The target is a lysophospholipase L1-like esterase from Thermotogota.

Target sequence: MNTVVCIGDSITYGRVGVSYFEMLKSEFGGKYRFINSGINGNLSYDVLKRIDGVTSLKPDIAVLLVGTNDVWATYSEKTMKAYIRKNRLPERPSKESYARNFAEILQRLKTASIAHIGVMSLPLITEEPEHILFKRSVEYSELIKKITSQMDLCYIDLNERQRDYLTKNKKSPSSGREVSWEFTLRIIFKHILLRKSWDALSQENGFLLTVDHVHQNSTGAALIKDCASEFLKRL

Starting nanobody, numbered sequentially along the chain: QLQLVESGGGLVQAGGSMRLSCAASGFSDNQIMGWHRQAPGKQRELVAKIFGTITVYDDSVKGRFTISRDNTKNTVYLQMNSLKVEDTAVYYCAAAELRGSYYDLYWGQGTQVTVSS

The predicted pose of the binder on its target:
Amino acid sequence: MNTVVCIGDSITYGRVGVSYFEMLKSEFGGKYRFINSGINGNLSYDVLKRIDGVTSLKPDIAVLLVGTNDVWATYSEKTMKAYIRKNRLPERPSKESYARNFAEILQRLKTASIAHIGVMSLPLITEEPEHILFKRSVEYSELIKKITSQMDLCYIDLNERQRDYLTKNKKSPSSGREVSWEFTLRIIFKHILLRKSWDALSQENGFLLTVDHVHQNSTGAALIKDCASEFLKRL
Amino acid sequence: QLQLVESGGGLVQAGGSMRLSCAASGFSDNQIMGWHRQAPGKQRELVAKIFGTITVYDDSVKGRFTISRDNTKNTVYLQMNSLKVEDTAVYYCAAAELRGSYYDLYWGQGTQVTVSS
């Protein structure tokens, strides 16, 4: 049975929010063996540092989704310093350091005898098109598309898919929502202690795709799963 | 490294009482503690959770079970009264350590509780 590794961060790890990985595993579990290589808080640097360990598992198929934390790190000096300290980063995260690290990740995957490599653009960060994190998720996704195409790897257009969904389904801004790690922590608290489902929390806060601007509700996770599923079905 | 060690399980007659203990080591103060149980052939289910003075119970145990915490001993207790045969299960201590934008989940080894009729 061929092996699929999904490489990424907390969105792939799937403990906070609805797990696209579990949806994908459920859809294809009779055909593929799935490996979750998501690690909470990973930036492109962290994935690059561990990528040889991932490729040593000799997967037949790889699906890469990394960069959301790279974007988050740029939000403020507070978030920048927290990521540098927590992840022991050798430099300040930037679009330039992301591009360098991301290209090296793809090169390592390409030379690891993996038969099929799918490279996802980023899910949206916030659902407000004028928010700087939203704009940067688009900007970094355009960079992902460029690098992936230059290296002749399969680009999976997740960011475009989520933007299209938002355009078709969102009638007015959800202005006034806090964008912070503290907001996410309160969501986690409600889920764990008060036993509220991710979808209930998402609905209470008026989100279409997420529970906390980043981690996915069922709709958001299904869009990620559908993108990965379409890639797997073409193989 | 966070470790959870349960004790206090065993055999008890229906209508009886039992107290479970969970000793925690390596904890920060930023965690939600709780008890889950798994009966044969069933999925693991929540029994009770505690964070500070806030407690949450599954409907099946409300009024019969009490969760409590001794901060000086870093120990969580589950007092189980008016036990029913349906309460027979392996009881697991659990901790959710909150880490800003995510959490880590830890489990104990489990302790068997058997309620005889």
């Amino acid at each position: 049975m061929n092996t699929v590794v999904c490489i990424g961060d907390s969105i792939t790890y799937g403990r906070v929010g609805v797990s696209y990985f579990e949806m994908l595993k459920s859809e294809f579990g009779g055909k593929y063996r799935f490996i979750n290589s998501g690690i909470n808080g990973n930036l492109s640097y962290d994935v690059l540092k561990r990528i040889d360990g991932v490729t040593s598992l000799k997967p037949d198929i790889a699906v890469l989704l990394v960069g959301t934390n790279d974007v988050w790190a740029t939000y403020s000096e507070k978030t920048m310093k927290a990521y540098i300290r927590k992840n022991r980063l050798p430099e300040r995260p930037s679009k330039e350091s992301y591009a360098r690290n991301f290209a090296e990740i793809l090169q390592r995957l390409k030379t690891a005898s993996i038969a099929h490599i799918g490279v996802m653009s980023l899910p949206l960060i916030t659902e407000e098109p004028e928010h700087i994190l939203f704009k940067r998720s688009v900007e970094y996704s355009e960079l992902i598309k460029k690098i992936t195409s230059q290296m002749d790897l399969c680009y999976i257009d997740l960011n475009e898919r989520q933007r299209d969904y938002l355009t078709k389904n969102k009638k007015s801004p959800s202005s006034g929502r806090e964008v912070s790690w503290e907001f996410t922590l309160r969501i986690i608290f409600k889920h764990i202690l008060l036993r509220k489902s991710w979808d209930a929390l998402s609905q209470e806060n008026g989100f279409l795709l997420t529970v906390d601007h980043v981690h996915q509700n069922s709709t958001g996770a299904a869009l990620i799963k559908d993108c990965a599923s379409e890639f797997l079905k073409r193989l | 490294q966070l470790q959870l060690v349960e004790s206090g399980g065993g055999l008890v007659q229906a209508g009886g009482s039992m107290r479970l203990s969970c000793a925690a080591s390596g904890f920060s103060d930023n965690q939600i503690m709780g008890w889950h149980r798994q009966a044969p052939g069933k999925q693991r289910e929540l029994v009770a959770k505690i964070f500070g003075t806030i407690t949450v119970y599954d409907d099946s145990v409300k009024g019969r079970f009490t969760i409590s915490r001794d901060n000086t001993k870093n120990t969580v207790y589950l007092q189980m009264n008016s036990l029913k045969v349906e309460d027979t299960a392996v009881y697991y201590c659990a901790a959710a350590e909150l880490r800003g934008s995510y959490y880590d989940l830890y489990w104990g080894q489990g302790t068997q509780v058997t309620v005889s009729s």

All structures and binding outcomes here are computed predictions, not measurements.

The first variant, L105W in the binder's CDR3, is disfavored by the calculation relative to the starting design. Leu105 only grazes target Arg15, and with tryptophan there the nanobody has no reliable placement. The large indole may be hard to fit at this edge of the interface, so leucine stays.

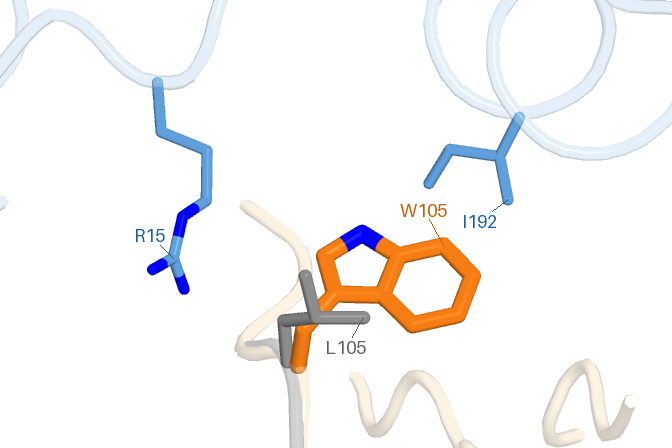
L105W overlaid on the earlier pose near target Arg15 and Ile192, with the old side chain gray, the new one orange and target residues blue. Here and below, any dashes link polar atoms that lie close in one sampled model; the discussion ignores those that don't recur across predictions.

With V56I in CDR2, the modelled interaction gets weaker. Val56 rests against target Leu193, while the isoleucine variant yields no dependable pose. Both side chains are hydrophobic and branched, which suggests that this contact has little room for an extra carbon. Valine is retained.

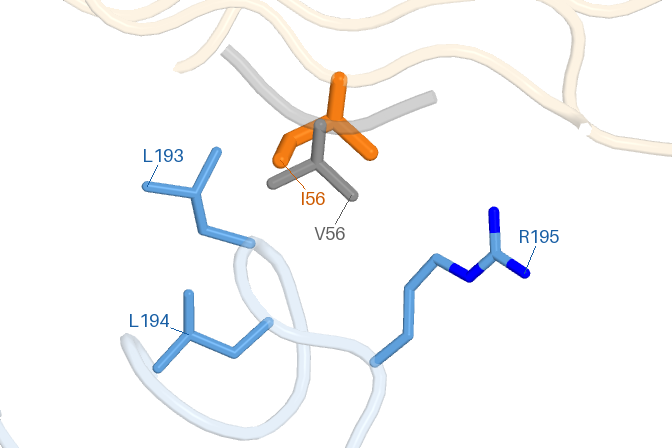
V56I beside target Leu193, Leu194 and Arg195.

F51G, also in CDR2, is favored and becomes the running best. Phe51 lies against target Phe189 and Leu193, whereas glycine hardly reaches either, and binder Ile54 now picks up a contact with Phe189. Removing the ring may let the loop settle more comfortably against this hydrophobic helix, even at the cost of direct contact.

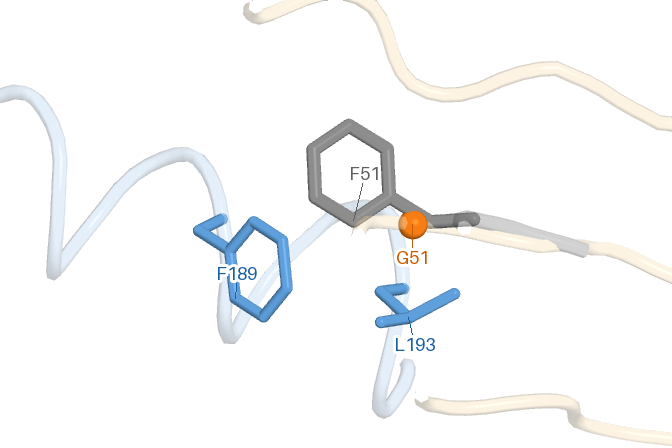
F51G with target Phe189 and Leu193.

The CDR1 mutation I32W makes the modelled interaction much weaker and is dropped. Ile32 nestles among target Phe189, Ile192 and Leu193, and the tryptophan variant cannot be placed with confidence. A compact aliphatic side chain probably fits this patch in a way that a broad, rigid ring cannot.

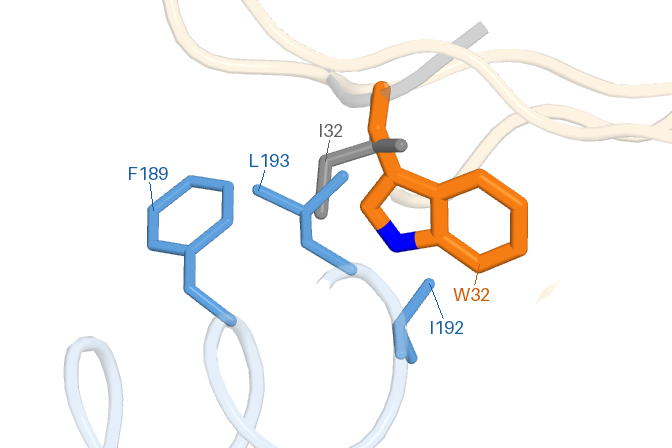
I32W with target Phe189, Ile192 and Leu193.

The calculation disfavors L98F in CDR3. Leu98 contacts target Leu185, and phenylalanine keeps that contact while also reaching Ile188, Phe189 and Ile192. The contacts do not explain the loss, but they show that touching more hydrophobic residues need not improve a design. Leucine remains.

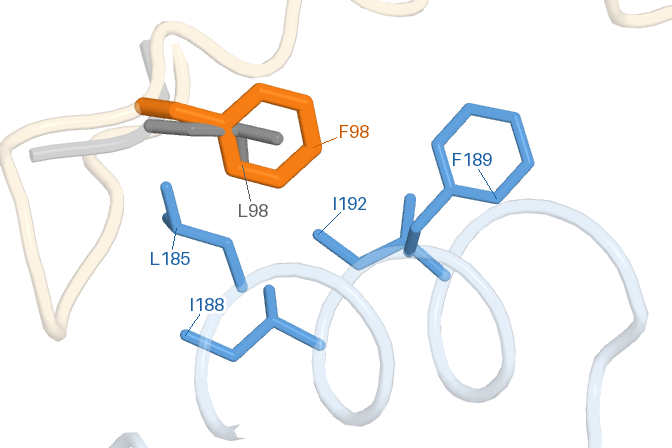
L98F with target Leu185, Ile188, Phe189 and Ile192.

R99S, at the next CDR3 position, is strongly disfavored and is not kept. Arg99 only brushes target Leu185, yet the serine variant has no trustworthy binding pose. So slight a contact does not account for so large an effect, and a role in shaping the loop is one possibility.

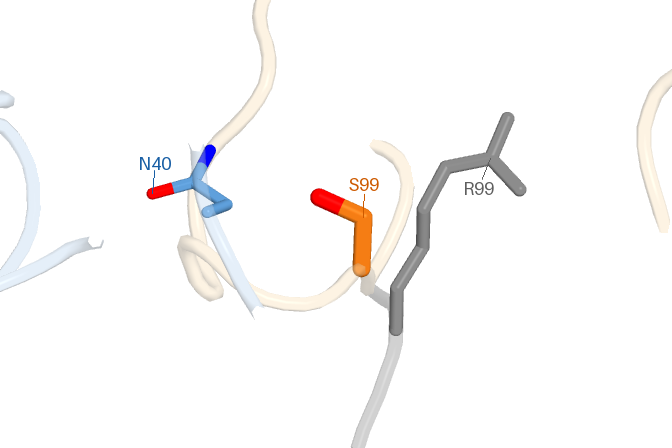
R99S overlaid on the earlier pose, with target Asn40.

Pairing N30I in CDR1 with G100D in CDR3 makes the modelled interaction stronger, and both enter the running best. Position 30 has no lasting target contact before or after. Gly100 skims target Trp181 and Leu185, whereas Asp100 leans on Trp181 and forms a salt bridge with target Lys86. Elsewhere, binder Leu98 gains target Ile188 and Phe189, while binder Ile54 loses Phe189 and binder Ser101 loses target Thr184. The new charge pair is a plausible contributor, but neither mutation is tested alone.

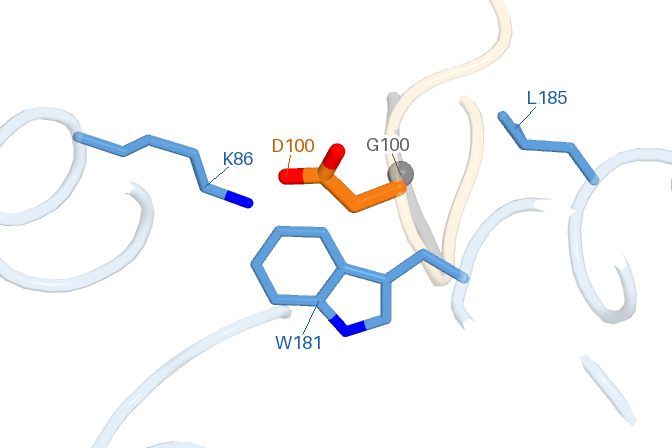
G100D with target Lys86, Trp181 and Leu185.

G51Y returns an aromatic ring to CDR2, and the modelled interaction gets much weaker. Gly51 makes only glancing contact with target Phe189 and Leu193, and with tyrosine the pose becomes uncertain. Together with the earlier gain from removing phenylalanine, this suggests that bulk here hinders the fit. Glycine stays.

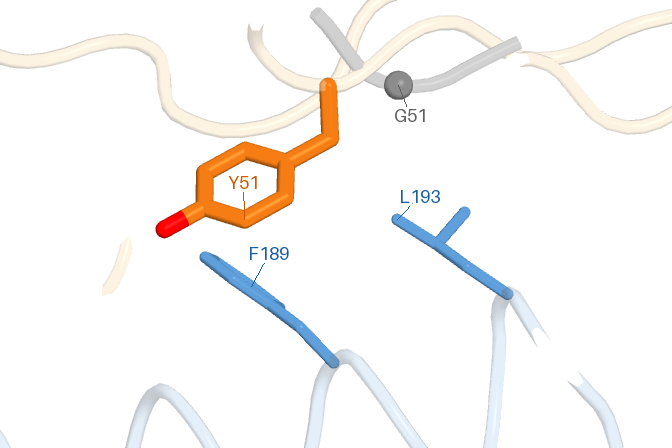
G51Y beside target Phe189 and Leu193.

A variant carrying Y102W and D104G, both in CDR3, is strongly disfavored by the calculation. Tyr102 sits against target Asn40 and Asp104 lightly touches target Arg15, but the variant gives no reliable pose for comparison. The larger ring could crowd its neighbors, or glycine could loosen the loop. The effects cannot be separated, and neither mutation is carried forward.

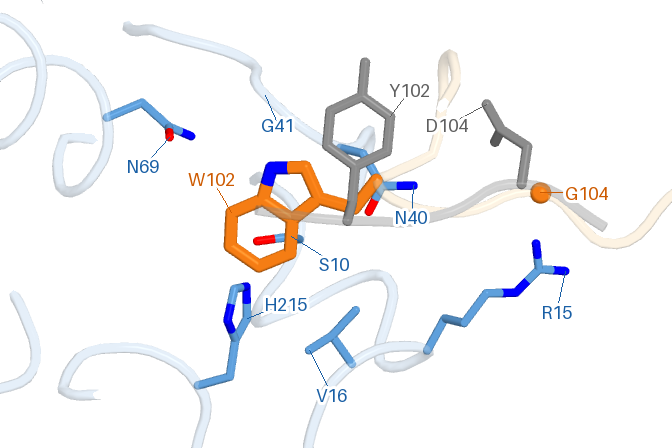
Y102W and D104G overlaid on the earlier pose, with target Ser10, Arg15, Val16, Asn40, Gly41, Asn69 and His215.

Combining G51V and V56A in CDR2 leaves the modelled interaction much weaker, and both are discarded. In the running best, Gly51 just reaches target Phe189 and Leu193, and Val56 presses on Leu193. The variant has no well-defined placement. Branching at position 51 may crowd the loop, and alanine at 56 may be too short to hold its contact, so either or both could be responsible.

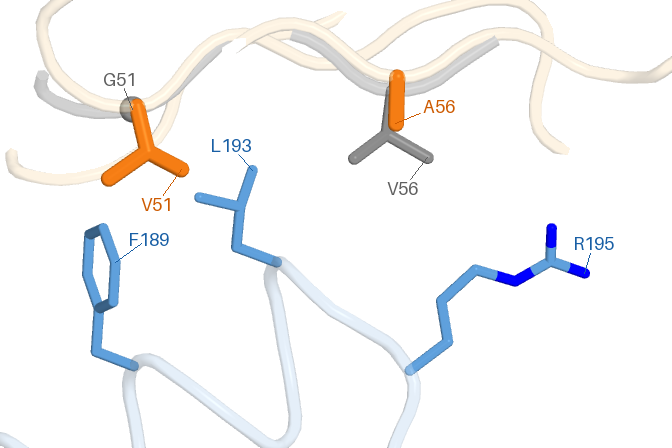
G51V and V56A overlaid on the earlier pose, with target Phe189, Leu193 and Arg195.

The calculation strongly disfavors G51P in CDR2 together with D100Y in CDR3. Proline restricts the backbone where glycine passes close to target Phe189 and Leu193. Tyrosine removes the charge with which Asp100, beside target Trp181, pairs with target Lys86. Either change might be costly, but no dependable pose emerges and the two are not isolated. The running best is unchanged.

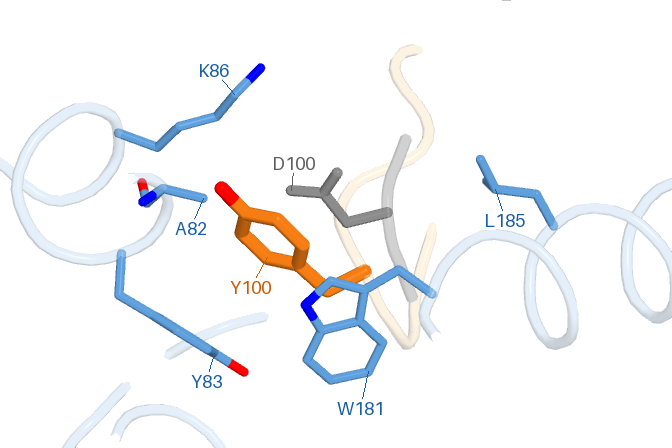
D100Y with target Ala82, Tyr83, Lys86, Trp181 and Leu185.

A96V, at the base of CDR3, leaves the modelled interaction about the same. Alanine and valine both contact target Ile192, but in the variant binder Lys49 loses target Leu193 and binder Leu98 loses target Phe189. The extra bulk appears to be tolerated without net benefit, so alanine is kept.

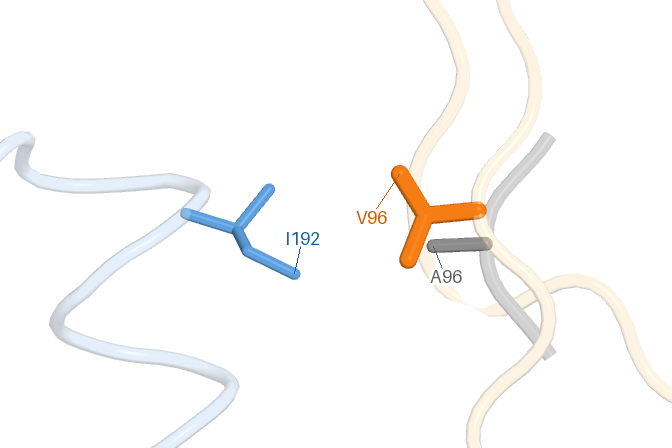
A96V beside target Ile192.

With R99H in CDR3, the modelled interaction gets stronger, giving a new running best. Histidine, like arginine, only grazes target Leu185, so direct contacts do not explain the gain. Since serine is strongly disfavored here, the loop may benefit from a fairly large side chain without needing arginine's full positive charge.

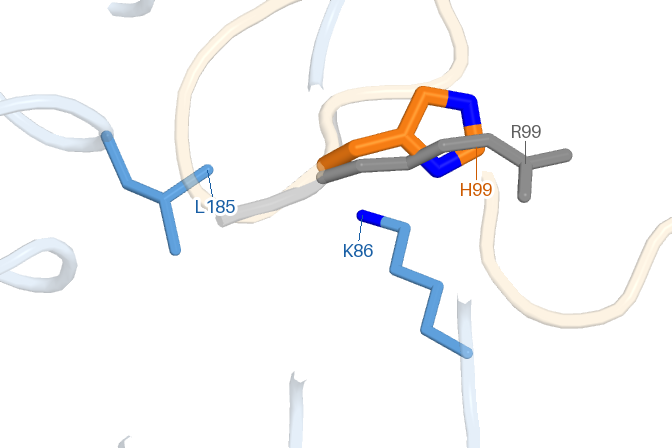
R99H with target Lys86 and Leu185.

S28T in CDR1 is neither favored nor disfavored by the calculation. Neither residue holds a steady contact with the target, which fits a conservative swap away from the interface. Serine remains.

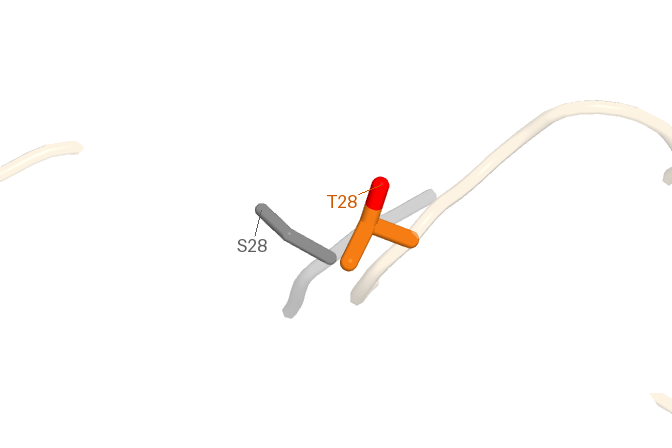
S28T, with no target residue close enough to be drawn.

The CDR3 mutation S101G is favored and joins the running best. Ser101 lies against target Trp181, whereas Gly101 makes a backbone hydrogen bond to target His215. Binder Leu98 also gains contact with target Leu185. Glycine's conformational freedom may let the loop turn its backbone toward the histidine.

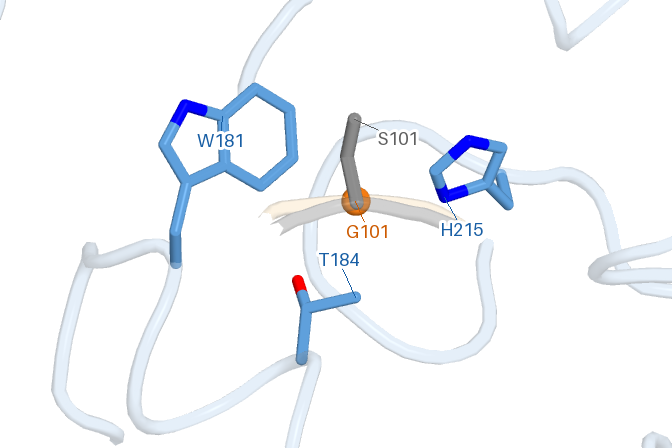
S101G with target Trp181, Thr184 and His215.

The overall best design carries N30I, F51G, R99H, G100D and S101G. Its modelled interaction is much stronger than that of the starting design, and its interface is predicted with moderate confidence.

Final sequence: QLQLVESGGGLVQAGGSMRLSCAASGFSDIQIMGWHRQAPGKQRELVAKIGGTITVYDDSVKGRFTISRDNTKNTVYLQMNSLKVEDTAVYYCAAAELHDGYYDLYWGQGTQVTVSS

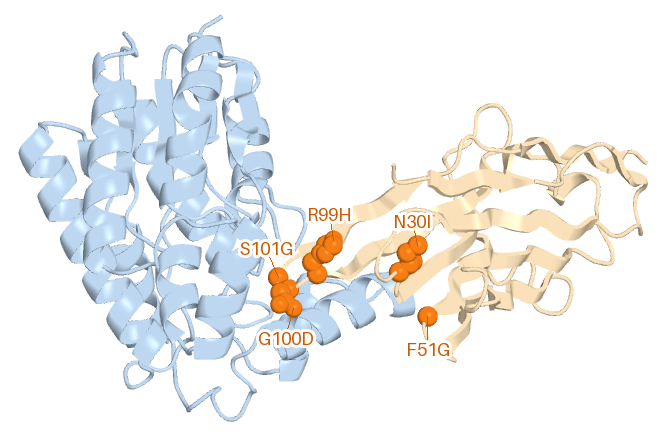
The whole final complex, with the target pale blue, the binder pale orange and the side chains that differ from the start as orange spheres.

The predictions favor a binder that covers the target's hydrophobic helix, from Leu185 to Leu193, with modestly sized aliphatic side chains. Binder Ile32 meets target Phe189, Ile192 and Leu193, and binder Ile54 and Val56 share Leu193. From CDR3, Ala96 touches target Ile192 and Leu98 spans target Leu185, Ile188 and Phe189. Binder Lys49 adds a hydrogen bond to the Ile192 backbone, and framework Leu46 rests on target Arg195, though neither is varied.

Beside that patch, the favored design uses aromatic and polar CDR3 contacts. Binder Tyr103, also never varied, lies against target Arg15, Val16, Ile188, Ile192 and Trp198 and makes a backbone hydrogen bond to Arg15. Binder Tyr102 contacts target Asn40 and hydrogen bonds to target Lys86. Binder Asp100 still touches target Trp181, but its salt bridge is absent from the final model, so a need for negative charge there is unproven.

The calculation also prefers glycine at binder positions 51 and 101, and histidine over arginine or serine at 99. It argues against lengthening Val56 and against aromatic rings at binder positions 32, 51, 98 and 105. On this target, predicted binding appears to gain more from close fit and backbone freedom than from added hydrophobic bulk.